The target was an N-acetyltransferase from Mycobacteriales.

Target sequence: MSTGDTGDTRRPEATGRDEDLTVIHDTDRGSFVLEVDGEVAGHADYVQLGDIRDFNHTVIDPSYRGRGLSAPLIATALDATRAEGYGVVPSCSAVEGFMAKNPSYTDLVR

Starting nanobody (VHH), numbered sequentially along the chain: QLQLVESGGGLVQAGGSLRLSCTASGRPDAMGWFRQGPGKEREFVARITWSSGRTYYADSVKGRFTISRDNAKNTLYLQMNSLKSEDTAVYYCAAYGRVGPYGVLRIDSWGKGTRVTVSS

Here is the predicted structure of the unmutated complex.
């Protein structure tokens, strides 16, 4: 419990990072939006087709690329989709690639 | 899910101040304020990470609003200064939990809201 050290990677709300990652679910637009320290850094978009979410577009803003941020965005989107009882069509290559690397999500595929 | 109870809303003259409070039934990982003005979509106002106290503000309120918390009371505050008519809205308290292996913050609880009306 070292609270005086800047950059301590053991801080409880971070996965070894000083940044706070937040994902906001915009149901009206069909999008999960990633923020890094309150700044929009990307989004994963879907079309709702009954009980299926077709994830067809994933963007990480250019200034945030190379940091591995698509993984927390996509994982959060798929976890939320599972919790709501929906299936997934991984139409965009980012979601398809994420599922290939994380096979625990493949039970969602319809 | 946490139960969230907001208070402190009311009618205030433009240029005035109000302080909103929100008490949570348990410890959150973060808390924040959102608002919904007449005919508008709900929008982000401010967030505070519970353990670190790190804060984030929408551009429209920076320098005028201050978010804070009292960890011991599980209570969130919003000090609103230099109020404008466009700040008129129902203000909602939100609590965040950390989910997944990446520790991503997601809203998992909402309050019922408290109305703020700014008269000119």
């Amino acid at each position: 419990m070292s609270t005086g050290d800047t950059g301590d990677t053991r801080r409880p709300e971070a996965t070894g990072r000083d940044e706070d990652l937040t994902v906001i679910h915009d149901t009206d637009r069909g999008s999960f939006v990633l923020e890094v320290d309150g700044e929009v850094a990307g989004h994963a978009d879907y079309v709702q087709l009954g009980d299926i979410r077709d994830f067809n577009h994933t963007v990480i803003d250019p200034s945030y690329r190379g940091r591995g941020l698509s993984a927390p965005l996509i994982a959060t989107a798929l976890d939320a989709t599972r919790a709501e009882g929906y299936g997934v069509v991984p139409s965009c290559s980012a979601v398809e690639g994420f599922m290939a690397k994380n096979p625990s999500y493949t039970d969602l595929v319809r | 899910q946490l139960q969230l109870v907001e208070s402190g809303g009311g009618l205030v003259q433009a240029g005035g101040s109000l302080r909103l409070s929100c008490t949570a039934s348990g410890r959150p990982d973060a808390m924040g304020w959102f608002r919904q003005g007449p005919g508008k979509e709900r929008e982000f106002v401010a967030r505070i990470t519970w353990s670190s106290g790190r804060t984030y503000y929408a551009d429209s309120v920076k320098g005028r609003f201050t978010i804070s918390r009292d960890n011991a009371k599980n209570t969130l505050y919003l000090q609103m200064n230099s109020l404008k008519s466009e700040d008129t809205a129902v203000y909602y308290c939100a609590a965040y939990g950390r989910v997944g292996p990446y520790g991503v913050l997601r809203i998992d609880s909402w309050g019922k809201g408290t109305r703020v009306t700014v008269s000119s």

All structures and binding effects described here were computed, and none was measured.

## Step 1: T49H and V104W

Replacing T49H and V104W in the binder was predicted to weaken binding greatly. Thr49, in CDR2, had hydrogen-bonded to target Asp20, and Val104, in CDR3, had rested against target Leu21, Thr22 and Val23. The variant could not be placed reliably on the target. Tryptophan may have been too bulky there, although its effect was not separated from that of histidine.

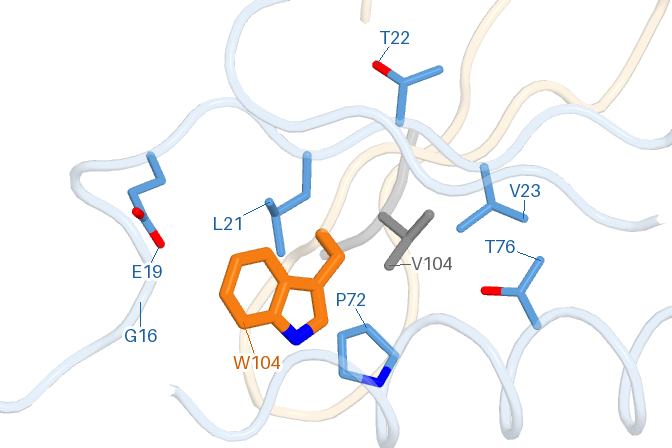
V104W near target Leu21, Thr22 and Val23, with the old side chain gray, the new one orange and target residues blue. Dashes in these pictures mark polar contacts in a single prediction; the description keeps to bonds found in a majority of the models.

## Step 2: T49I and Y56H

T49I with Y56H gave a better predicted binder than the starting design and became the running best. Ile49 lay against target Asp20 without threonine's hydrogen bond. Tyr56, at the end of CDR2, had hydrogen-bonded to target Asp20 and Asp37, whereas the smaller His56 leaned on target Asp37 and Gly38. Those hydrogen bonds therefore appeared dispensable.

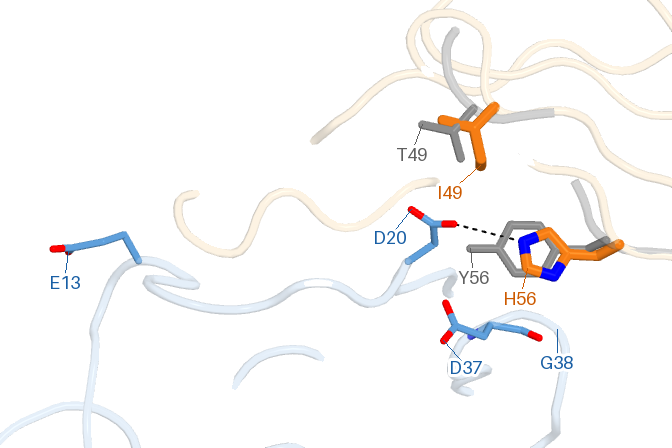
T49I and Y56H beside target Asp20, Asp37 and Gly38.

## Step 3: Y96S and G103Y

The CDR3 pair Y96S and G103Y was computed to be strongly unfavorable. Tyr96 had covered target Thr22, and Gly103 had only grazed target Leu21. No dependable complex emerged. Losing the ring at position 96, or adding bulk in place of a flexible glycine, could have been responsible.

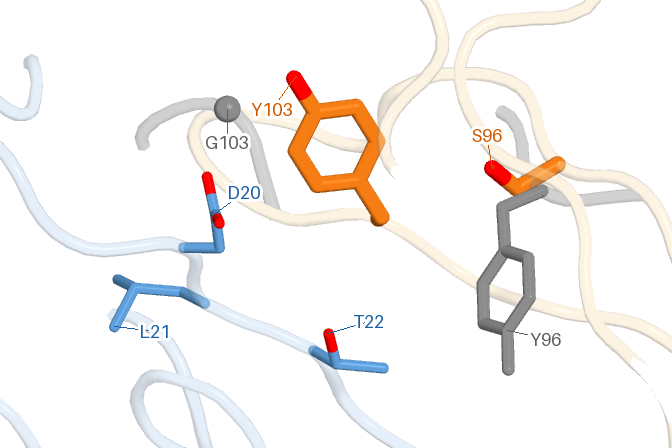
Y96S and G103Y overlaid on the earlier pose, with target Asp20, Leu21 and Thr22.

## Step 4: G97L

With G97L, the nanobody was expected to be a stronger binder, and the replacement was kept. Neither glycine nor leucine at this CDR3 position touched the target consistently, so contacts did not explain the gain. Leucine may have restricted the loop's flexibility.

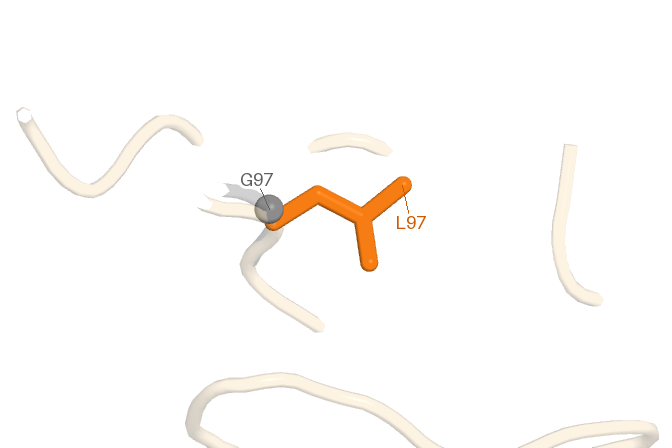
G97L, with no target residue near enough to show.

## Step 5: S51L and R98L

S51L and R98L made the design much less likely to bind, by the model. Position 51 had no persistent contact before or after. Arg98 had formed a salt bridge with target Asp20, whereas Leu98 found no steady partner, and the binder adopted a different orientation. Removing a positive charge beside this acidic loop was a plausible cause.

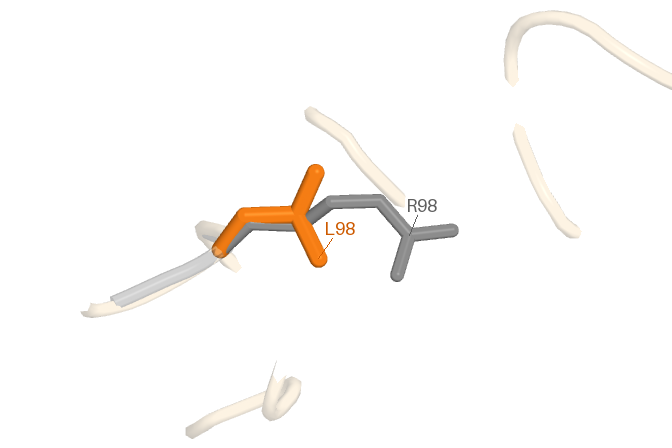
R98L, with the old binder overlaid on the new pose and no target residue in range.

## Step 6: R54G and Y96E

Together, R54G and Y96E produced a far poorer predicted binder. Arg54, in CDR2, had formed salt bridges with target Asp20 and Asp37, and Tyr96 had contacted target Thr22. The variant had no well-defined placement. Both replacements made the binder more negative, which probably suited this acidic surface poorly.

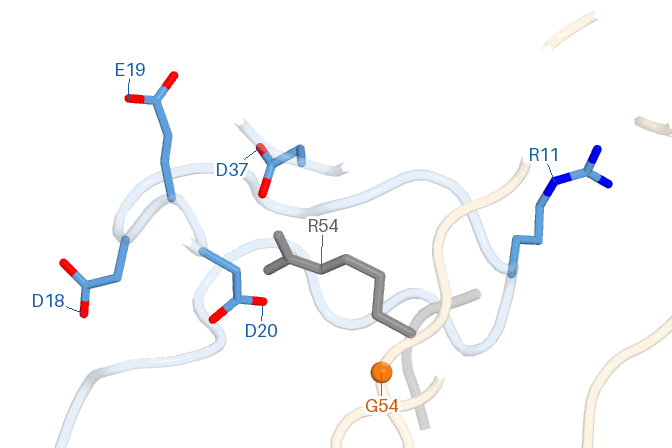
R54G near target Asp18, Asp20 and Asp37.

## Step 7: Y102V

Y102V alone was predicted to weaken binding sharply. Tyr102, in CDR3, had lain across Ala71, Pro72 and Ala75 of a target helix. Val102 merely brushed target Leu21, and the binder shifted. The short, branched side chain apparently could not cover the helix as the ring had.

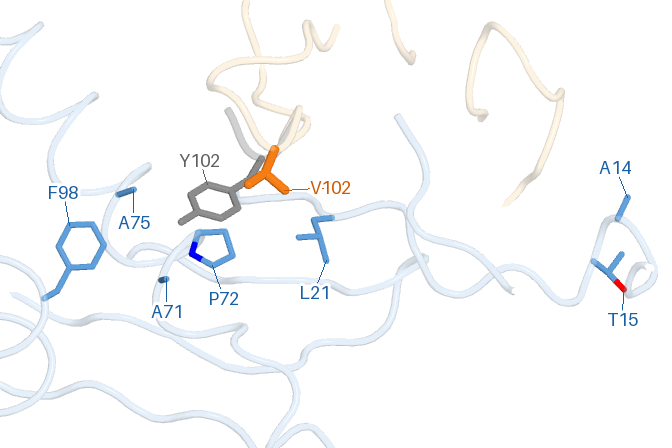
Y102V with target Leu21, Ala71, Pro72 and Ala75.

## Step 8: Y96T and Y102L

Combining Y96T with Y102L was computed to be highly unfavorable. The tyrosines had engaged target Thr22 on the strand and target Ala71, Pro72 and Ala75 on the helix, respectively. Without them the binding mode was uncertain, possibly because smaller side chains offered too little surface.

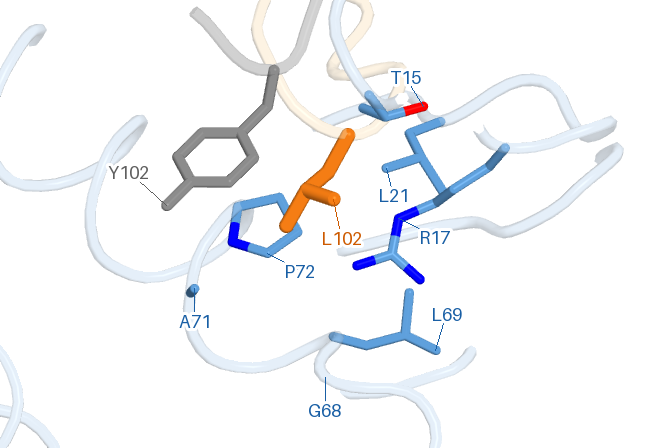
Y102L overlaid on the earlier pose, near target Leu21, Ala71 and Pro72.

## Step 9: P101Y and L105N

The variant carrying P101Y and L105N was expected to be a much weaker binder. Pro101 had made no lasting contact, but Leu105 had touched target Thr22 and formed backbone hydrogen bonds with target Leu21 and Val23. No reliable arrangement was found. Asparagine could in principle keep those bonds, so lost nonpolar contact or a reshaped CDR3 may have been at fault.

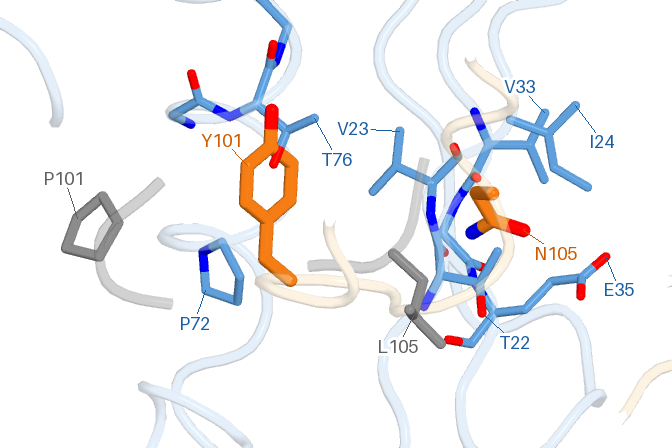
P101Y and L105N overlaid on the earlier pose, with target Thr22, Val23, Pro72 and Thr76.

## Step 10: G103L

G103L left predicted binding essentially unchanged and was not adopted. Where glycine had skimmed target Leu21, leucine reached target Arg10 and Arg11. The position seemed able to accommodate this larger side chain, but the added contacts brought no evident benefit.

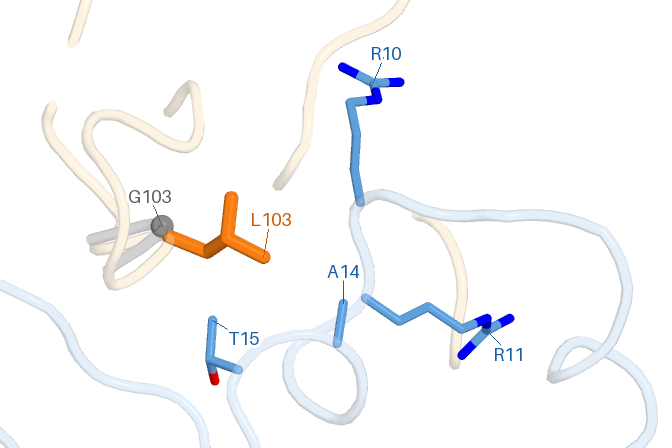
G103L beside target Arg10 and Arg11.

## Step 11: H56K and G103V

By the model, H56K with G103V was far less likely to bind than the running best. Lys56 retained histidine's contact with target Asp37 and added target Gly38, without forming a salt bridge. Val103 lost the faint contact with target Leu21. These small differences did not explain the drop, although a β-branched valine might have strained the loop where leucine had not.

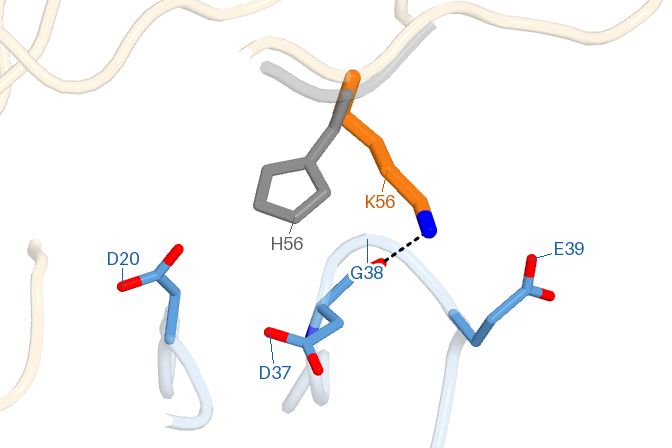
H56K near target Asp37 and Gly38.

## Step 12: S52D and R106L

S52D and R106L were predicted to strengthen binding greatly, and both entered the running best. Position 52, in CDR2, had no steady contact in either form. Arg106, in CDR3, had touched target Thr76, while Leu106 contacted both Thr76 and target Val23. A nonpolar side chain probably suited this junction of helix and strand, though neither replacement was tested alone.

The binder also shifted. Its framework Phe44 met target Gly38, His56 met target Asp18, and Arg47 moved its salt bridge from target Glu35 to Asp18. Binder Ile49 parted from target Asp20.

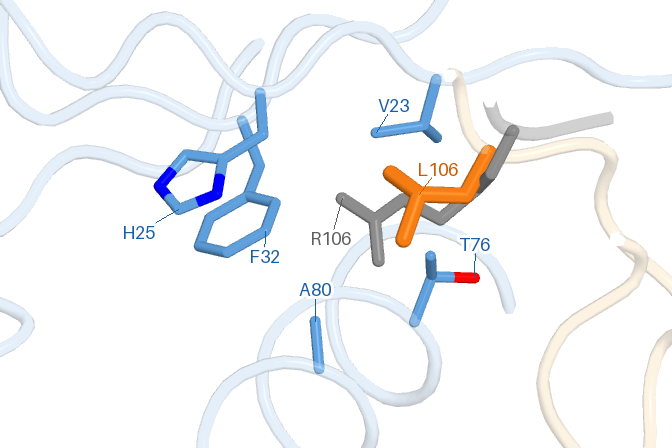
R106L with target Val23, His25, Phe32 and Thr76.

## Step 13: Y102L

On its own, Y102L gave a poorer predicted binder. Tyr102 had spanned target Pro12, Ala71, Pro72 and Ala75, of which leucine kept only Pro72. Binder Val104 also lost contact with that proline. Hydrophobicity alone thus seemed an incomplete substitute for the broad tyrosine ring.

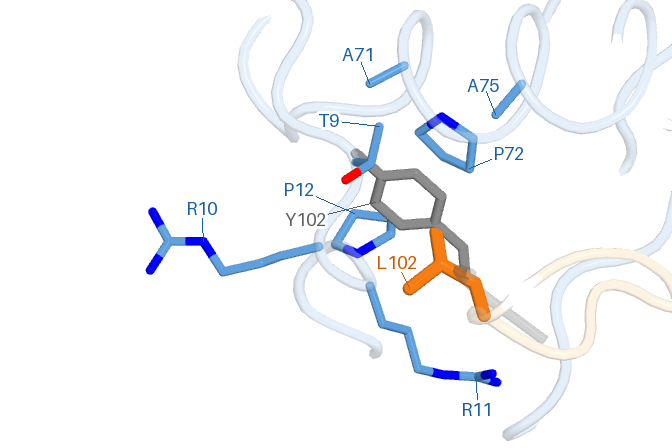
Y102L among target Pro12, Ala71, Pro72 and Ala75.

## Step 14: H56Y and L106F

H56Y with L106F was computed to be roughly neutral, so the running best stood. Tyr56 kept target Asp37 and exchanged Asp18 for Gly38. Phe106 extended beyond target Val23 and Thr76 to His25, Phe32 and Ala80. As the binder moved, its Arg47 returned from target Asp18 to Glu35, its Tyr96 took over from Phe34 against target Ile24, and its Phe44 left target Gly38. Gains and losses may have cancelled.

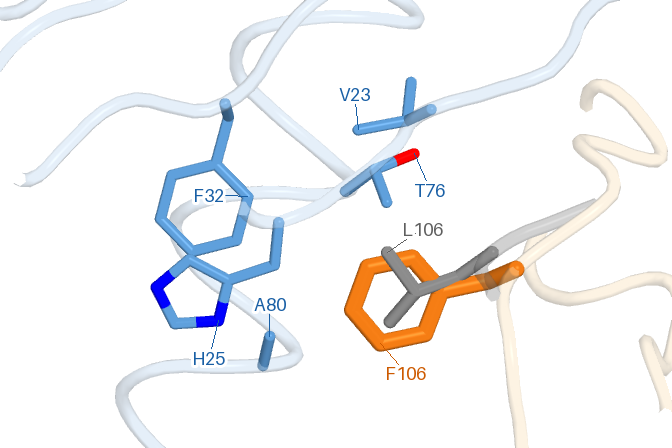
L106F among target Val23, His25, Phe32, Thr76 and Ala80.

## Step 15: R47A

R47A was predicted to weaken binding severely. At the start of CDR2, Arg47 had paired with target Asp18 and lain against target Thr22, and alanine did neither. The binder shifted, with Ile49 and His56 gaining contact with target Asp20 while Val99 lost target Thr76, among other changes. Arginine's charge, reach or both appeared important.

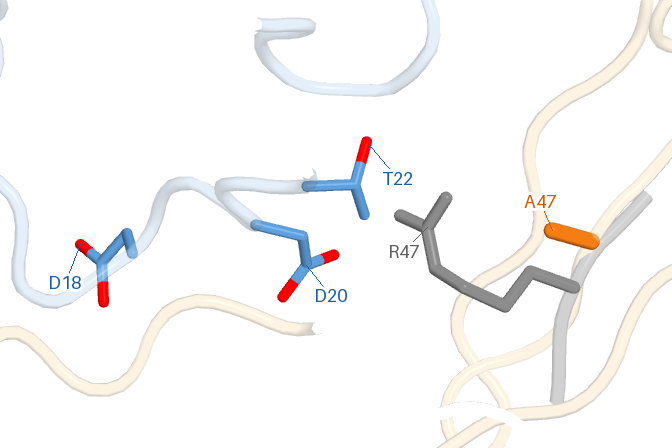
R47A near target Asp18, Asp20 and Thr22.

## Step 16: Y102I

The Y102I variant was expected to be a far weaker binder. Of tyrosine's partners, isoleucine retained only target Pro72. The binder moved, separating its Phe44 from target Gly38 and its Arg47 and His56 from target Asp18. As with valine, a β-branched side chain seemed unable to hold the original orientation.

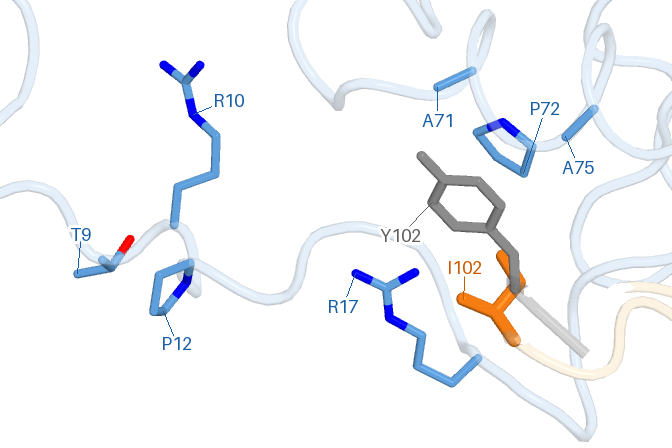
Y102I with target Pro12, Ala71, Pro72 and Ala75.

## Step 17: R54Y and L105I

R54Y and L105I yielded a much poorer predicted binder. Arg54 had formed a salt bridge with target Asp20, and Leu105 had touched target Asp20 and Thr22 while pairing with the backbone of Leu21 and Val23. The new complex could not be modelled with confidence. Either the lost charge or the altered branching beside the target strand could have contributed.

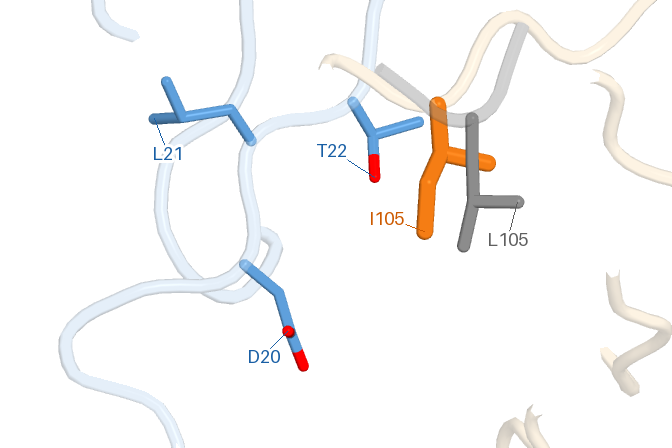
L105I beside target Asp20, Leu21 and Thr22.

## Step 18: H56R and G100N

Introducing H56R and G100N was computed to be very unfavorable. His56 had rested on target Asp18 and Asp37, whereas Arg56 bonded to the Asp18 backbone and formed salt bridges with target Asp20 and Asp37. Gly100 had scarcely reached target Asp79, while Asn100 hydrogen-bonded to it and to Thr76.

Elsewhere, binder Arg47 switched from target Asp18 to Asp20, and binder Arg98 lost its bridge to Asp20. Competition among the arginines, or the cost of desolvating polar groups, may have outweighed the new bonds.

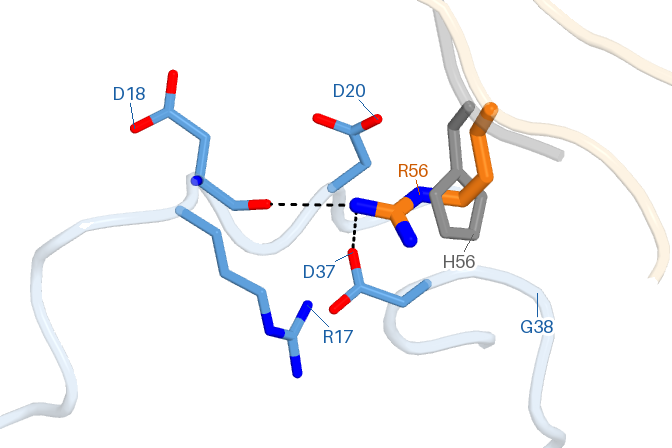
H56R with target Asp18, Asp20 and Asp37.

## Step 19: H56Y and L105F

With H56Y and L105F, the design was much less likely to bind, by the model. Tyr56 touched target Asp20 instead of Asp18 and Asp37. Phe105 kept the backbone bonds, but its side chain left target Asp20 and Thr22 for Glu19. The binder shifted, and its Glu41, Arg47 and Arg54 lost salt bridges to target Arg29, Asp18 and Asp20, respectively. Because H56Y had been tolerated in step 14, Phe105 was the likelier cause, though it was not isolated.

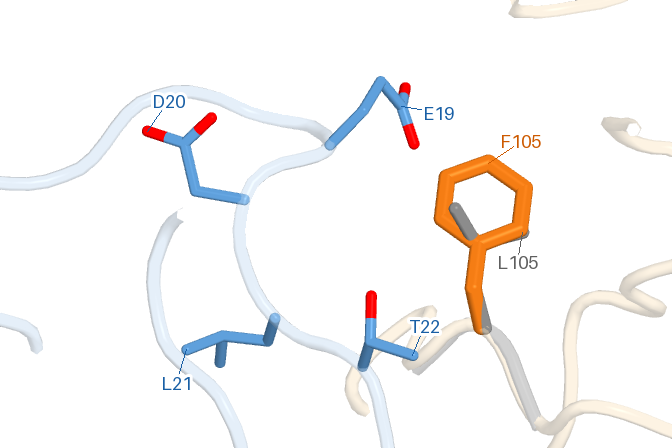
L105F near target Glu19, Asp20, Leu21 and Thr22.

## Final design

The best design came from step 12. It carried T49I, S52D, Y56H, G97L and R106L and was a far better predicted binder than the starting nanobody.

Final sequence: QLQLVESGGGLVQAGGSLRLSCTASGRPDAMGWFRQGPGKEREFVARIIWSDGRTHYADSVKGRFTISRDNAKNTLYLQMNSLKSEDTAVYYCAAYLRVGPYGVLLIDSWGKGTRVTVSS

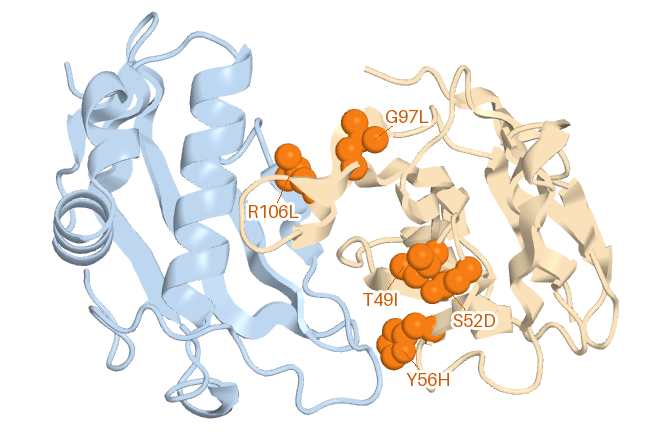
The final complex, with the target pale blue, the binder pale orange and side chains that differ from the start as orange spheres.

## What the predictions favored

The predictions favored a CDR3 that paired with the target's backbone, binder Leu105 bonding to target Leu21 and Val23, and binder Ile107 to Val23. Binder Tyr96, Val104 and Leu105 covered this stretch around target Thr22. Every variant altering them fared much worse, although each also carried another replacement. Against the target helix, binder position 102 favored tyrosine over valine, leucine or isoleucine. Between strand and helix, the best predicted binders had nonpolar leucine or phenylalanine at position 106.

Facing the target's acidic loops around Asp18, Asp20 and Asp37, the predictions favored keeping binder Arg47 and, on less direct evidence, Arg54 and Arg98, with histidine or tyrosine at position 56. Leucine was preferred to glycine at position 97 despite making no steady contact. The changes to avoid, by the model, were removing those arginines, shrinking the CDR3 tyrosines and enlarging positions 104 or 105. Variants with lysine or arginine at position 56 were also disfavored, even when new salt bridges formed.